Researcher: The target is a regulatory protein from Gammaproteobacteria: MNPVEFAVNAVGGQTAAAKICGKSAVAVWKWVQNGRLPRTEYTGKTKYSKLLAEHSNGRFTEKWLLQAANPDKELV

The starting binder is a nanobody: EVKLVESGGGLVQPGGSLRLSCAASGSISDLFSTGWYRQTPGKQRDLVADIIGLTDKNYGDSVKGRFTISRDNTKNTVYLQMNSLKPEDTAVYYCYGRLGTYTKYWGQGTQVTVSS

In silico complex, binder last:
């Protein structure tokens, strides 16, 4: 299970995450499949990780999700 | 890169307790998950317990109710409190961390032996 999938499940699934972020379910599905948030999250232009964290009941933070869901930092 | 160092293993009688510690060289809050696996000779490493995110804790079925995982972010340390120990808990216990999707870190392992 990748970190994006964990966060999406924590807020109630893909449909719930889509509503929280103001995005389509397809967009959220792509984030889960790719194991990453949009690049605009990492530049700070969008705040999807903050919105997800706020609805997680304290299970994770914005910072945690941004760091965990960044596959470009992993050495594979 | 995160280096993990276990301590607290040893010999204990059945019914006894041990507390394992795992000190991390990098920020443990940067990890997707951290926790403990154990291995007996000739078998795969089995999940004992882990923490995912801030609060999500998971336990192997054989240790539920007896073992407790915890984390102290100010000390960059993960703990495993093992109570009501049984001979079948005898194994090498490894501290474990996962950066995100792929990257894993393992400690050197610490021997726990439960015997009369």
């Amino acid at each position: 299970m990748n970190p994006v999938e964990f966060a999406v499940n924590a807020v109630g699934g893909q449909t719930a995450a889509a509503k929280i972020c103001g995005k389509s379910a397809v967009a959220v599905w792509k984030w889960v499949q790719n194991g990453r948030l949009p690049r605009t999250e990492y530049t700070g232009k969008t705040k999807y990780s903050k919105l997800l964290a706020e609805h997680s009941n304290g299970r994770f933070t914005e910072k945690w999700l941004l760091q965990a869901a960044n596959p470009d930092k992993e050495l594979v | 890169e995160v280096k993990l160092v276990e301590s607290g293993g040893g010999l204990v009688q059945p019914g006894g307790s041990l507390r394992l510690s795992c000190a991390a060289s990098g920020s443990i809050s940067d990890l997707f998950s951290t926790g403990w696996y154990r291995q007996t000779p000739g078998k795969q490493r089995d999940l004992v317990a882990d923490i995912i995110g801030l609060t999500d804790k998971n336990y192997g079925d054989s240790v539920k109710g007896r073992f407790t995982i915890s984390r102290d972010n100010t000390k960059n340390t993960v703990y495993l409190q093992m109570n009501s120990l049984k001979p079948e808990d005898t194994a090498v216990y490894y501290c474990y961390g996962r950066l995100g999707t792929y990257t894993k870190y393992w400690g050197q392992g610490t021997q726990v032996t439960v015997s009369s």

Where do they meet?

Modeller: The site includes the target's N-terminal stretch from M1 to F6, the loop from N57 to T61, and helical residues such as W64, Q67 and E74. Numbering is sequential along each chain, with no antibody scheme. All structures and outcomes here are inferred from computer predictions, not measured.

Researcher: How is binding affected by S to D at position 29 with T to Y at position 55?

Modeller: Very negatively, in the prediction. Binder S29 and T55 only graze the target, and neither replacement keeps a lasting contact. Backbone hydrogen bonds to target W64 and R59 also vanish, so the disturbance reaches neighbouring residues. The starting design remains the running best.

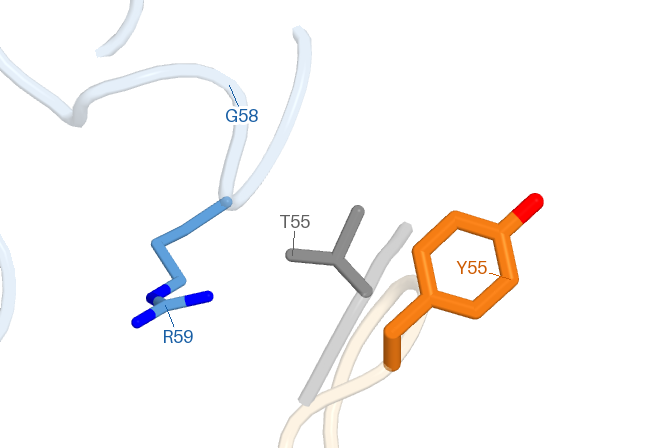
T to Y at position 55 beside target G58 and R59, with the old side chain gray, the new one orange and target residues blue. These views use one predicted model apiece and draw its polar contacts as dashes; the text follows the consensus of the predictions, so the two can differ.

Researcher: Would you keep or drop L to I at position 31 with D to I at position 56?

Modeller: Drop it; predicted binding suffers greatly. Binder L31 hydrogen-bonds through its backbone to target W64, while D56 touches target F6 and forms a salt bridge with R59. Isoleucine cannot form that bridge, but the mutant has no reliable placement to confirm the cause.

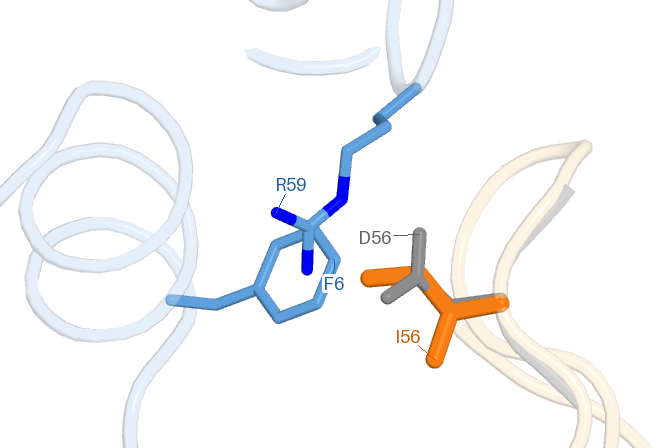
D to I at position 56, laid onto the earlier pose, with target F6 and R59.

Researcher: Would F to I at position 32 with D to E at position 56 compromise the hold?

Modeller: Yes, severely, by prediction. Binder F32 nestles among target N2, P3, F6, W64 and A68. Isoleucine lacks its flat ring, and glutamate keeps the charge at 56 but lengthens the reach. Either could matter; the mutant's position is too uncertain to tell.

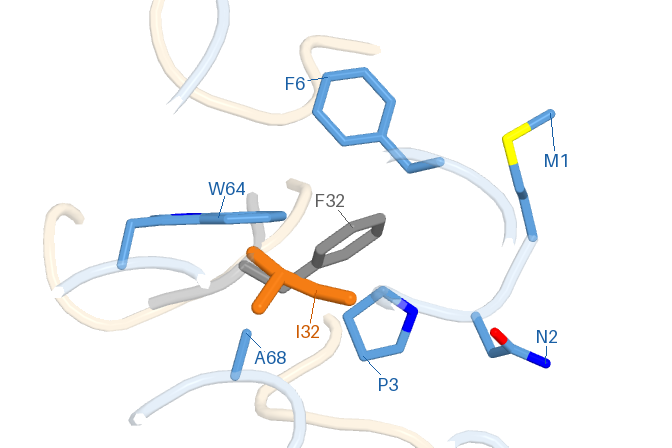
F to I at position 32, with target P3, F6 and W64.

Researcher: What does L to M at position 54 do to binding?

Modeller: It improves predicted binding, and this mutant becomes the running best. Like leucine, binder M54 makes a backbone hydrogen bond with target R59 and lies against R59, F60 and T61. It also reaches W64, probably because its chain is longer and more flexible.

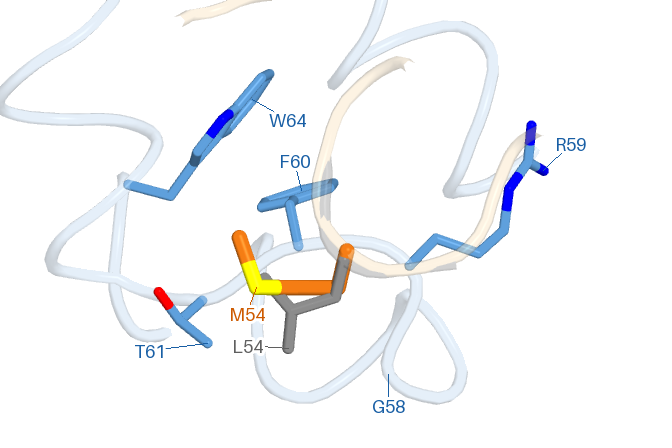
L to M at position 54, with target R59, F60, T61 and W64.

Researcher: Keep or drop R to L at position 98 with T to K at position 103?

Modeller: Drop it; computed binding falls sharply. Binder R98 hydrogen-bonds to the backbone of target M1, and T103 to target E74. Both replacements disengage, and binder T101 and Y102 lose their backbone bonds to E74. Lysine gains no salt bridge with that glutamate.

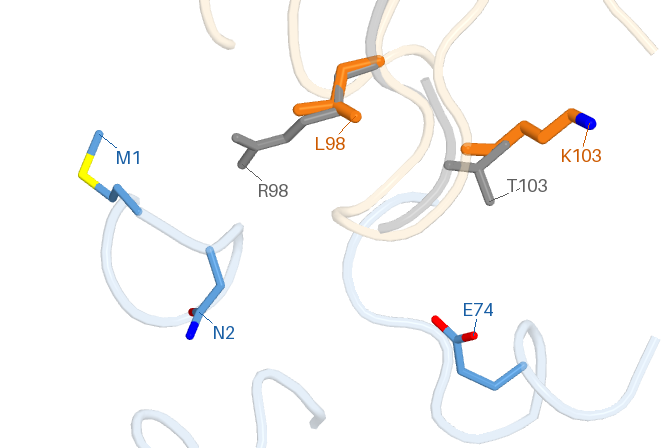
T to K at position 103 and R to L at position 98, with target M1 and E74.

Researcher: Would I to T at position 52 with T to S at position 103 loosen the hold?

Modeller: Yes, it is expected to loosen greatly. Binder T52 still touches target F6, but offers that ring less hydrophobic surface. Binder S103 keeps the backbone bond to target E74 and loses the side-chain one. Both changes plausibly contribute.

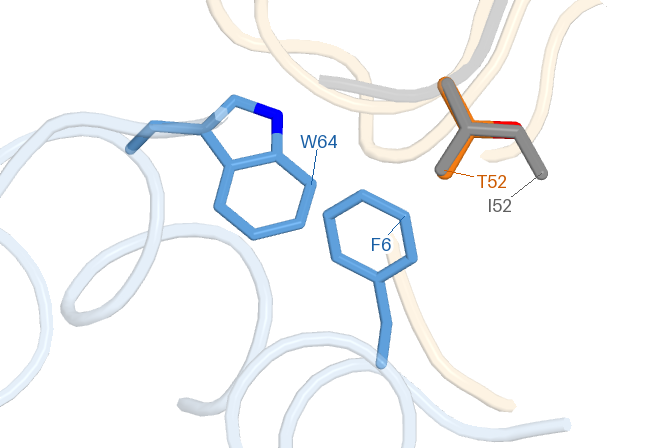
I to T at position 52, with target F6 and W64.

Researcher: How does binding respond to D to L at position 30 with R to F at position 98?

Modeller: Very negatively, as modelled. Binder L30 adds target K63 to the existing Q67 contact, but F98 cannot supply arginine's hydrogen bond to target M1. The backbone bonds from the binder's CDR3 loop to target E74 also disappear, which may outweigh the gain.

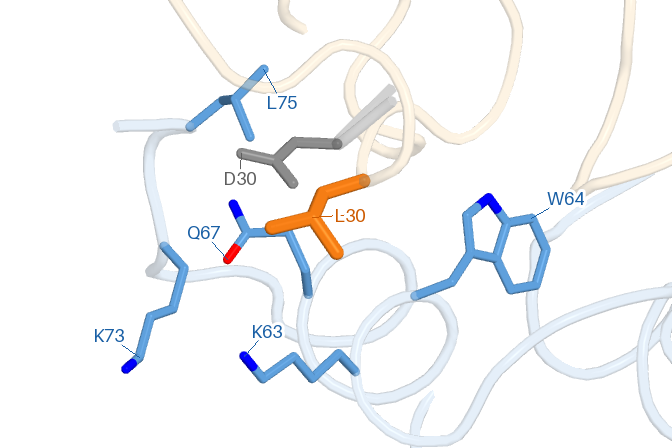
D to L at position 30, with target K63, W64 and Q67.

Researcher: Would you keep F to Y at position 32 with T to D at position 101?

Modeller: No; predicted binding is far weaker. Binder Y32 gains a hydrogen bond to the target M1 backbone but leaves F6. Binder D101 loses threonine's backbone bond to target E74, perhaps through charge repulsion, and T103 loses its side-chain bond there.

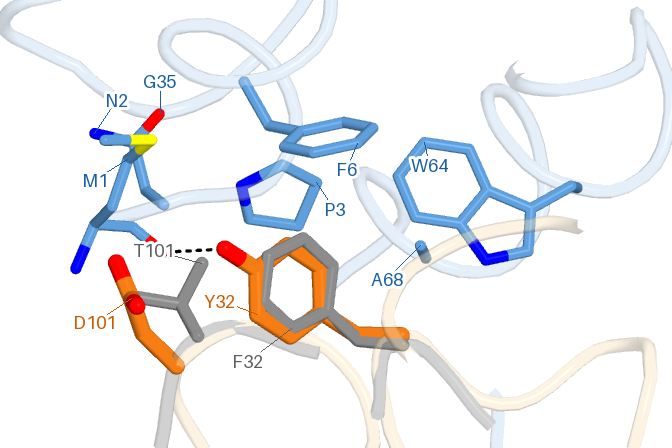
F to Y at position 32 and T to D at position 101, with target M1, P3, F6 and W64.

Researcher: Would F to D at position 32 alone weaken the hold?

Modeller: Yes, drastically, in the prediction, and no dependable binding geometry emerges. Trading a ring for a small charged group among target P3, F6 and W64 probably sacrifices packing and puts a charge in hydrophobic surroundings.

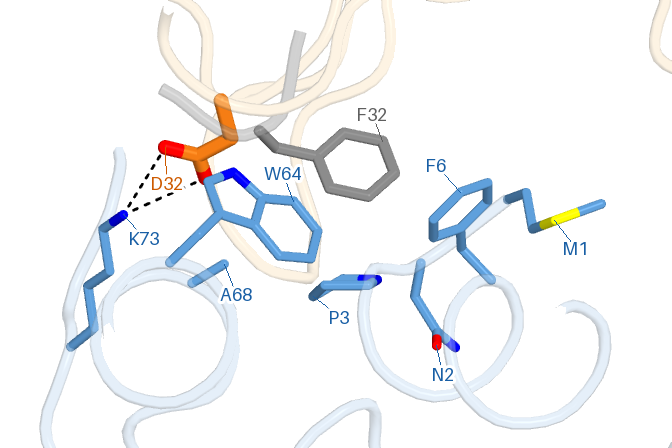
F to D at position 32, with target P3, F6 and W64.

Researcher: How is binding affected by D to N at position 30 with L to F at position 31?

Modeller: Positively, by prediction, and both edits join the running best. Binder D30 touches only target Q67, whereas N30 also meets K63 and W64 and makes a backbone hydrogen bond to Q67. Binder F31 retains the backbone bond to W64. A neutral amide may settle closer to this helix, though the credit cannot be divided.

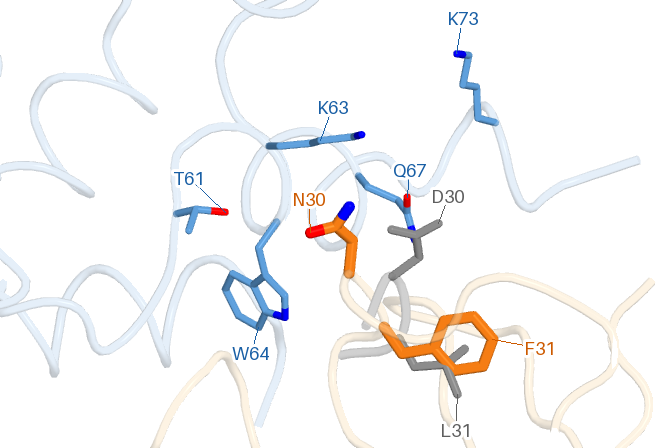
D to N at position 30 and L to F at position 31, with target K63, W64 and Q67.

Researcher: Keep or drop G to Q at position 53?

Modeller: Drop it; modelled binding suffers badly. Binder G53 just brushes target R59 and W64. Glutamine presses against F6 and W64, the binder shifts, and its N30 and F31 lose their hold on W64. There seems to be little room here.

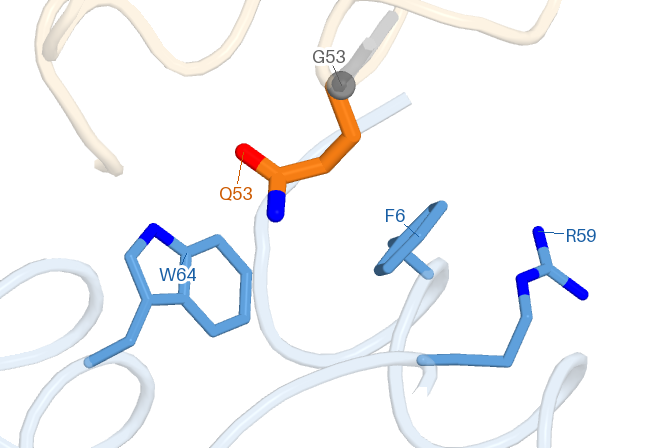
G to Q at position 53, the old binder laid onto the new pose, with target F6, R59 and W64.

Researcher: Would F to Y at position 31 with R to S at position 98 compromise the hold?

Modeller: Yes, a large loss is predicted. Binder Y31 gives up the backbone bond to target W64, and N30 slips off K63 and W64. Serine at 98 seems too short to reach target M1 as arginine does.

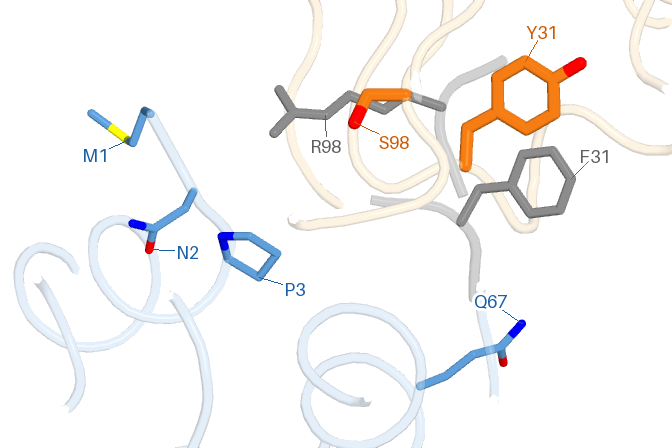
F to Y at position 31 and R to S at position 98, with target M1, N2 and Q67.

Researcher: What happens to binding with F to H at position 32?

Modeller: Computed binding drops steeply. Like tyrosine, binder H32 hydrogen-bonds to the target M1 backbone and leaves F6, while binder R98 loses its own bond to M1. A polar ring appears to be a poor substitute in this hydrophobic patch.

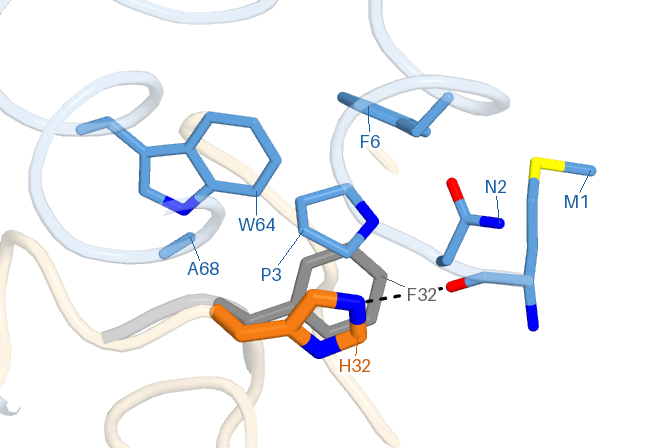
F to H at position 32, with target M1, P3, F6 and W64.

Researcher: Would you keep G to F at position 53?

Modeller: I would drop it; predicted binding is much worse. The ring meets target F6 and W64, but the binder shifts, and again its N30 and F31 let go of W64. Polar and aromatic replacements behave alike, which points to size.

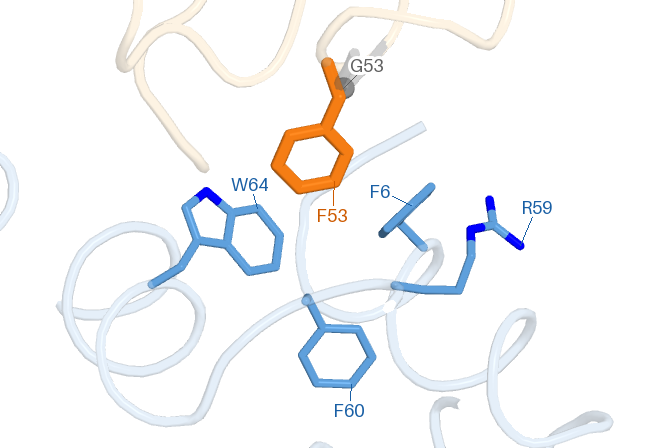
G to F at position 53, the old binder laid onto the new pose, with target F6, R59 and W64.

Researcher: Would R to S at position 98 with T to A at position 101 weaken the hold?

Modeller: Yes, heavily, as modelled. Binder A101 preserves the backbone bond to target E74, but S98 loses the bond to M1. Binder Y102 also moves from target P71 and L75 to E74, suggesting that the loop sits differently.

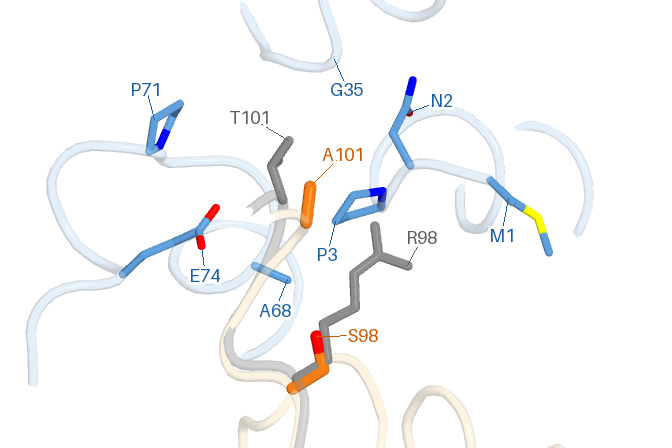
T to A at position 101 and R to S at position 98, with target M1, P71 and E74.

Researcher: How is binding affected by T to V at position 34 with T to L at position 55?

Modeller: Positively, in the prediction, so both enter the running best. Binder L55 rests against target G58 and R59, which threonine only skims, and binder T101 gains target P71. Leucine plausibly suits the nonpolar stem of R59. Binder position 34 makes no lasting target contact either way, but could help indirectly.

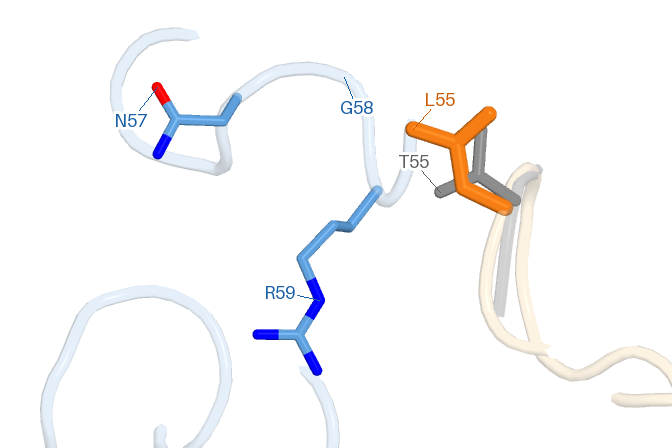
T to L at position 55, with target N57, G58 and R59.

Researcher: Keep or drop R to E at position 98 with G to N at position 100?

Modeller: Drop it; expected binding falls a long way. Binder N100 fits closer to target A68 than glycine does, but E98 cannot donate arginine's hydrogen bond to M1. Binder N30, F32 and L99 also lose target Q67, F6 and E74, respectively.

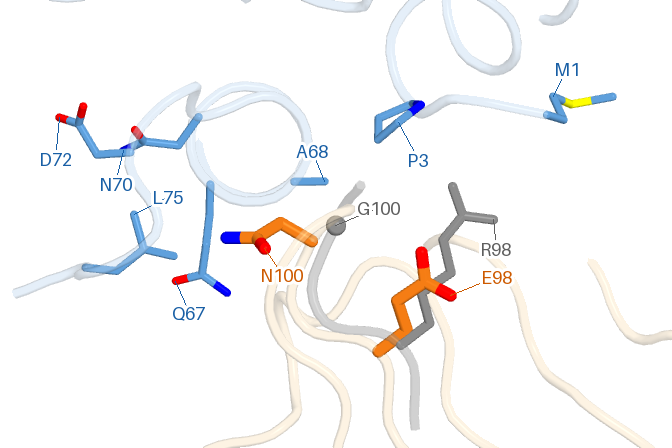
G to N at position 100 and R to E at position 98, with target M1 and A68.

Researcher: Would T to R at position 101 compromise the hold?

Modeller: Yes, the predicted loss is clear, though not drastic. Binder R101 keeps the backbone bond to target E74 and reaches N2 and the N34 backbone, but abandons P71. Binder Y102 loses P71 and L75 too, so the new bond apparently fails to repay the lost packing.

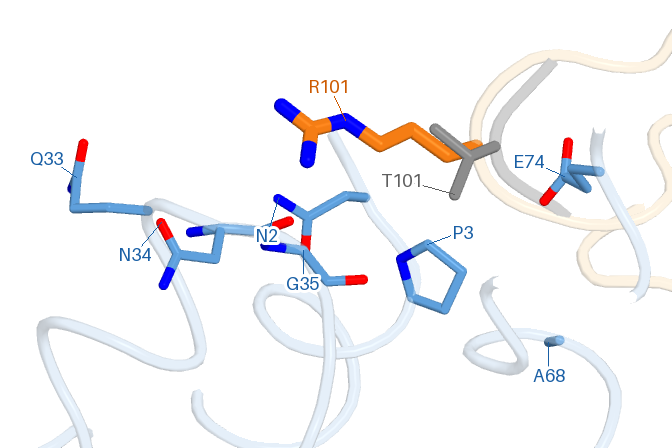
T to R at position 101, with target N2, N34 and E74.

Researcher: How does L to D at position 55 affect binding?

Modeller: Very negatively, by prediction. Binder D55 gives up leucine's contacts with target G58 and R59 and forms no salt bridge with that arginine. Nonpolar packing seems to serve better here than an opposite charge.

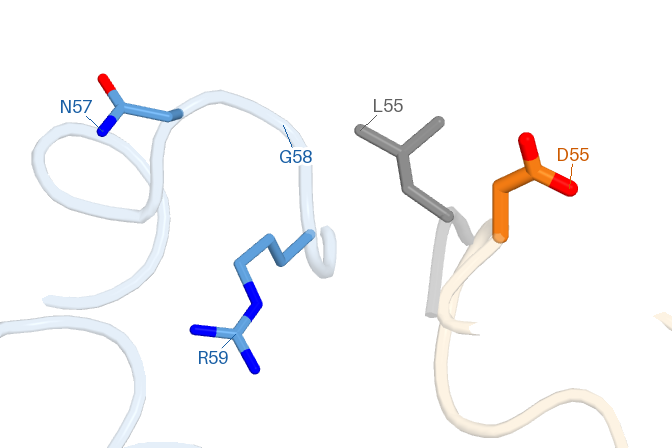
L to D at position 55, with target N57, G58 and R59.

Researcher: Which design is best overall?

Modeller: The one carrying N30, F31, V34, M54 and L55. Its modelled interface is confident, and its predicted binding is far better than the start's: EVKLVESGGGLVQPGGSLRLSCAASGSISNFFSVGWYRQTPGKQRDLVADIIGMLDKNYGDSVKGRFTISRDNTKNTVYLQMNSLKPEDTAVYYCYGRLGTYTKYWGQGTQVTVSS

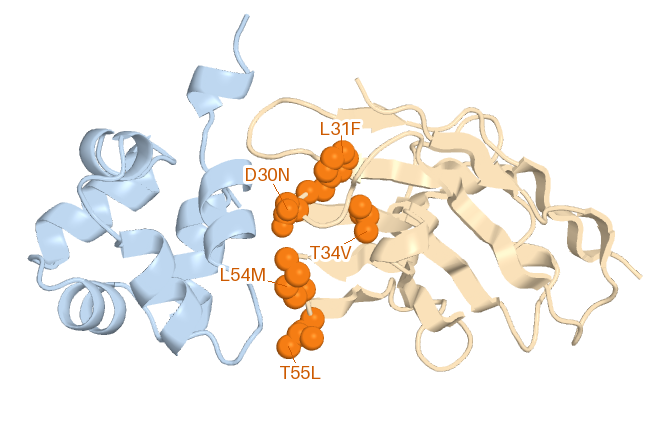
The final complex, with the target pale blue, the binder pale orange and side chains that differ from the start as orange spheres.

Researcher: What does this target want from a binder?

Modeller: The predictions favor hydrophobic side chains around target F6 and W64: phenylalanine at binder position 32, isoleucine at 52 and methionine at 54, with glycine leaving room at 53. They favor leucine at 55 and aspartate at 56 against target R59, and N30 with F31 along the W64 helix.

In CDR3, they favor R98 bonding to target M1, and T101, Y102 and T103 presenting their backbone to target E74. The evidence for binder positions 30, 31, 52, 56, 98 and 103 comes only from paired edits, so it is less certain.

They disfavor polar replacements at binder position 32, bulk at 53, aspartate at 55 and arginine at 101. New contacts tend to help the predicted binding only when the existing hydrogen bonds and packing survive.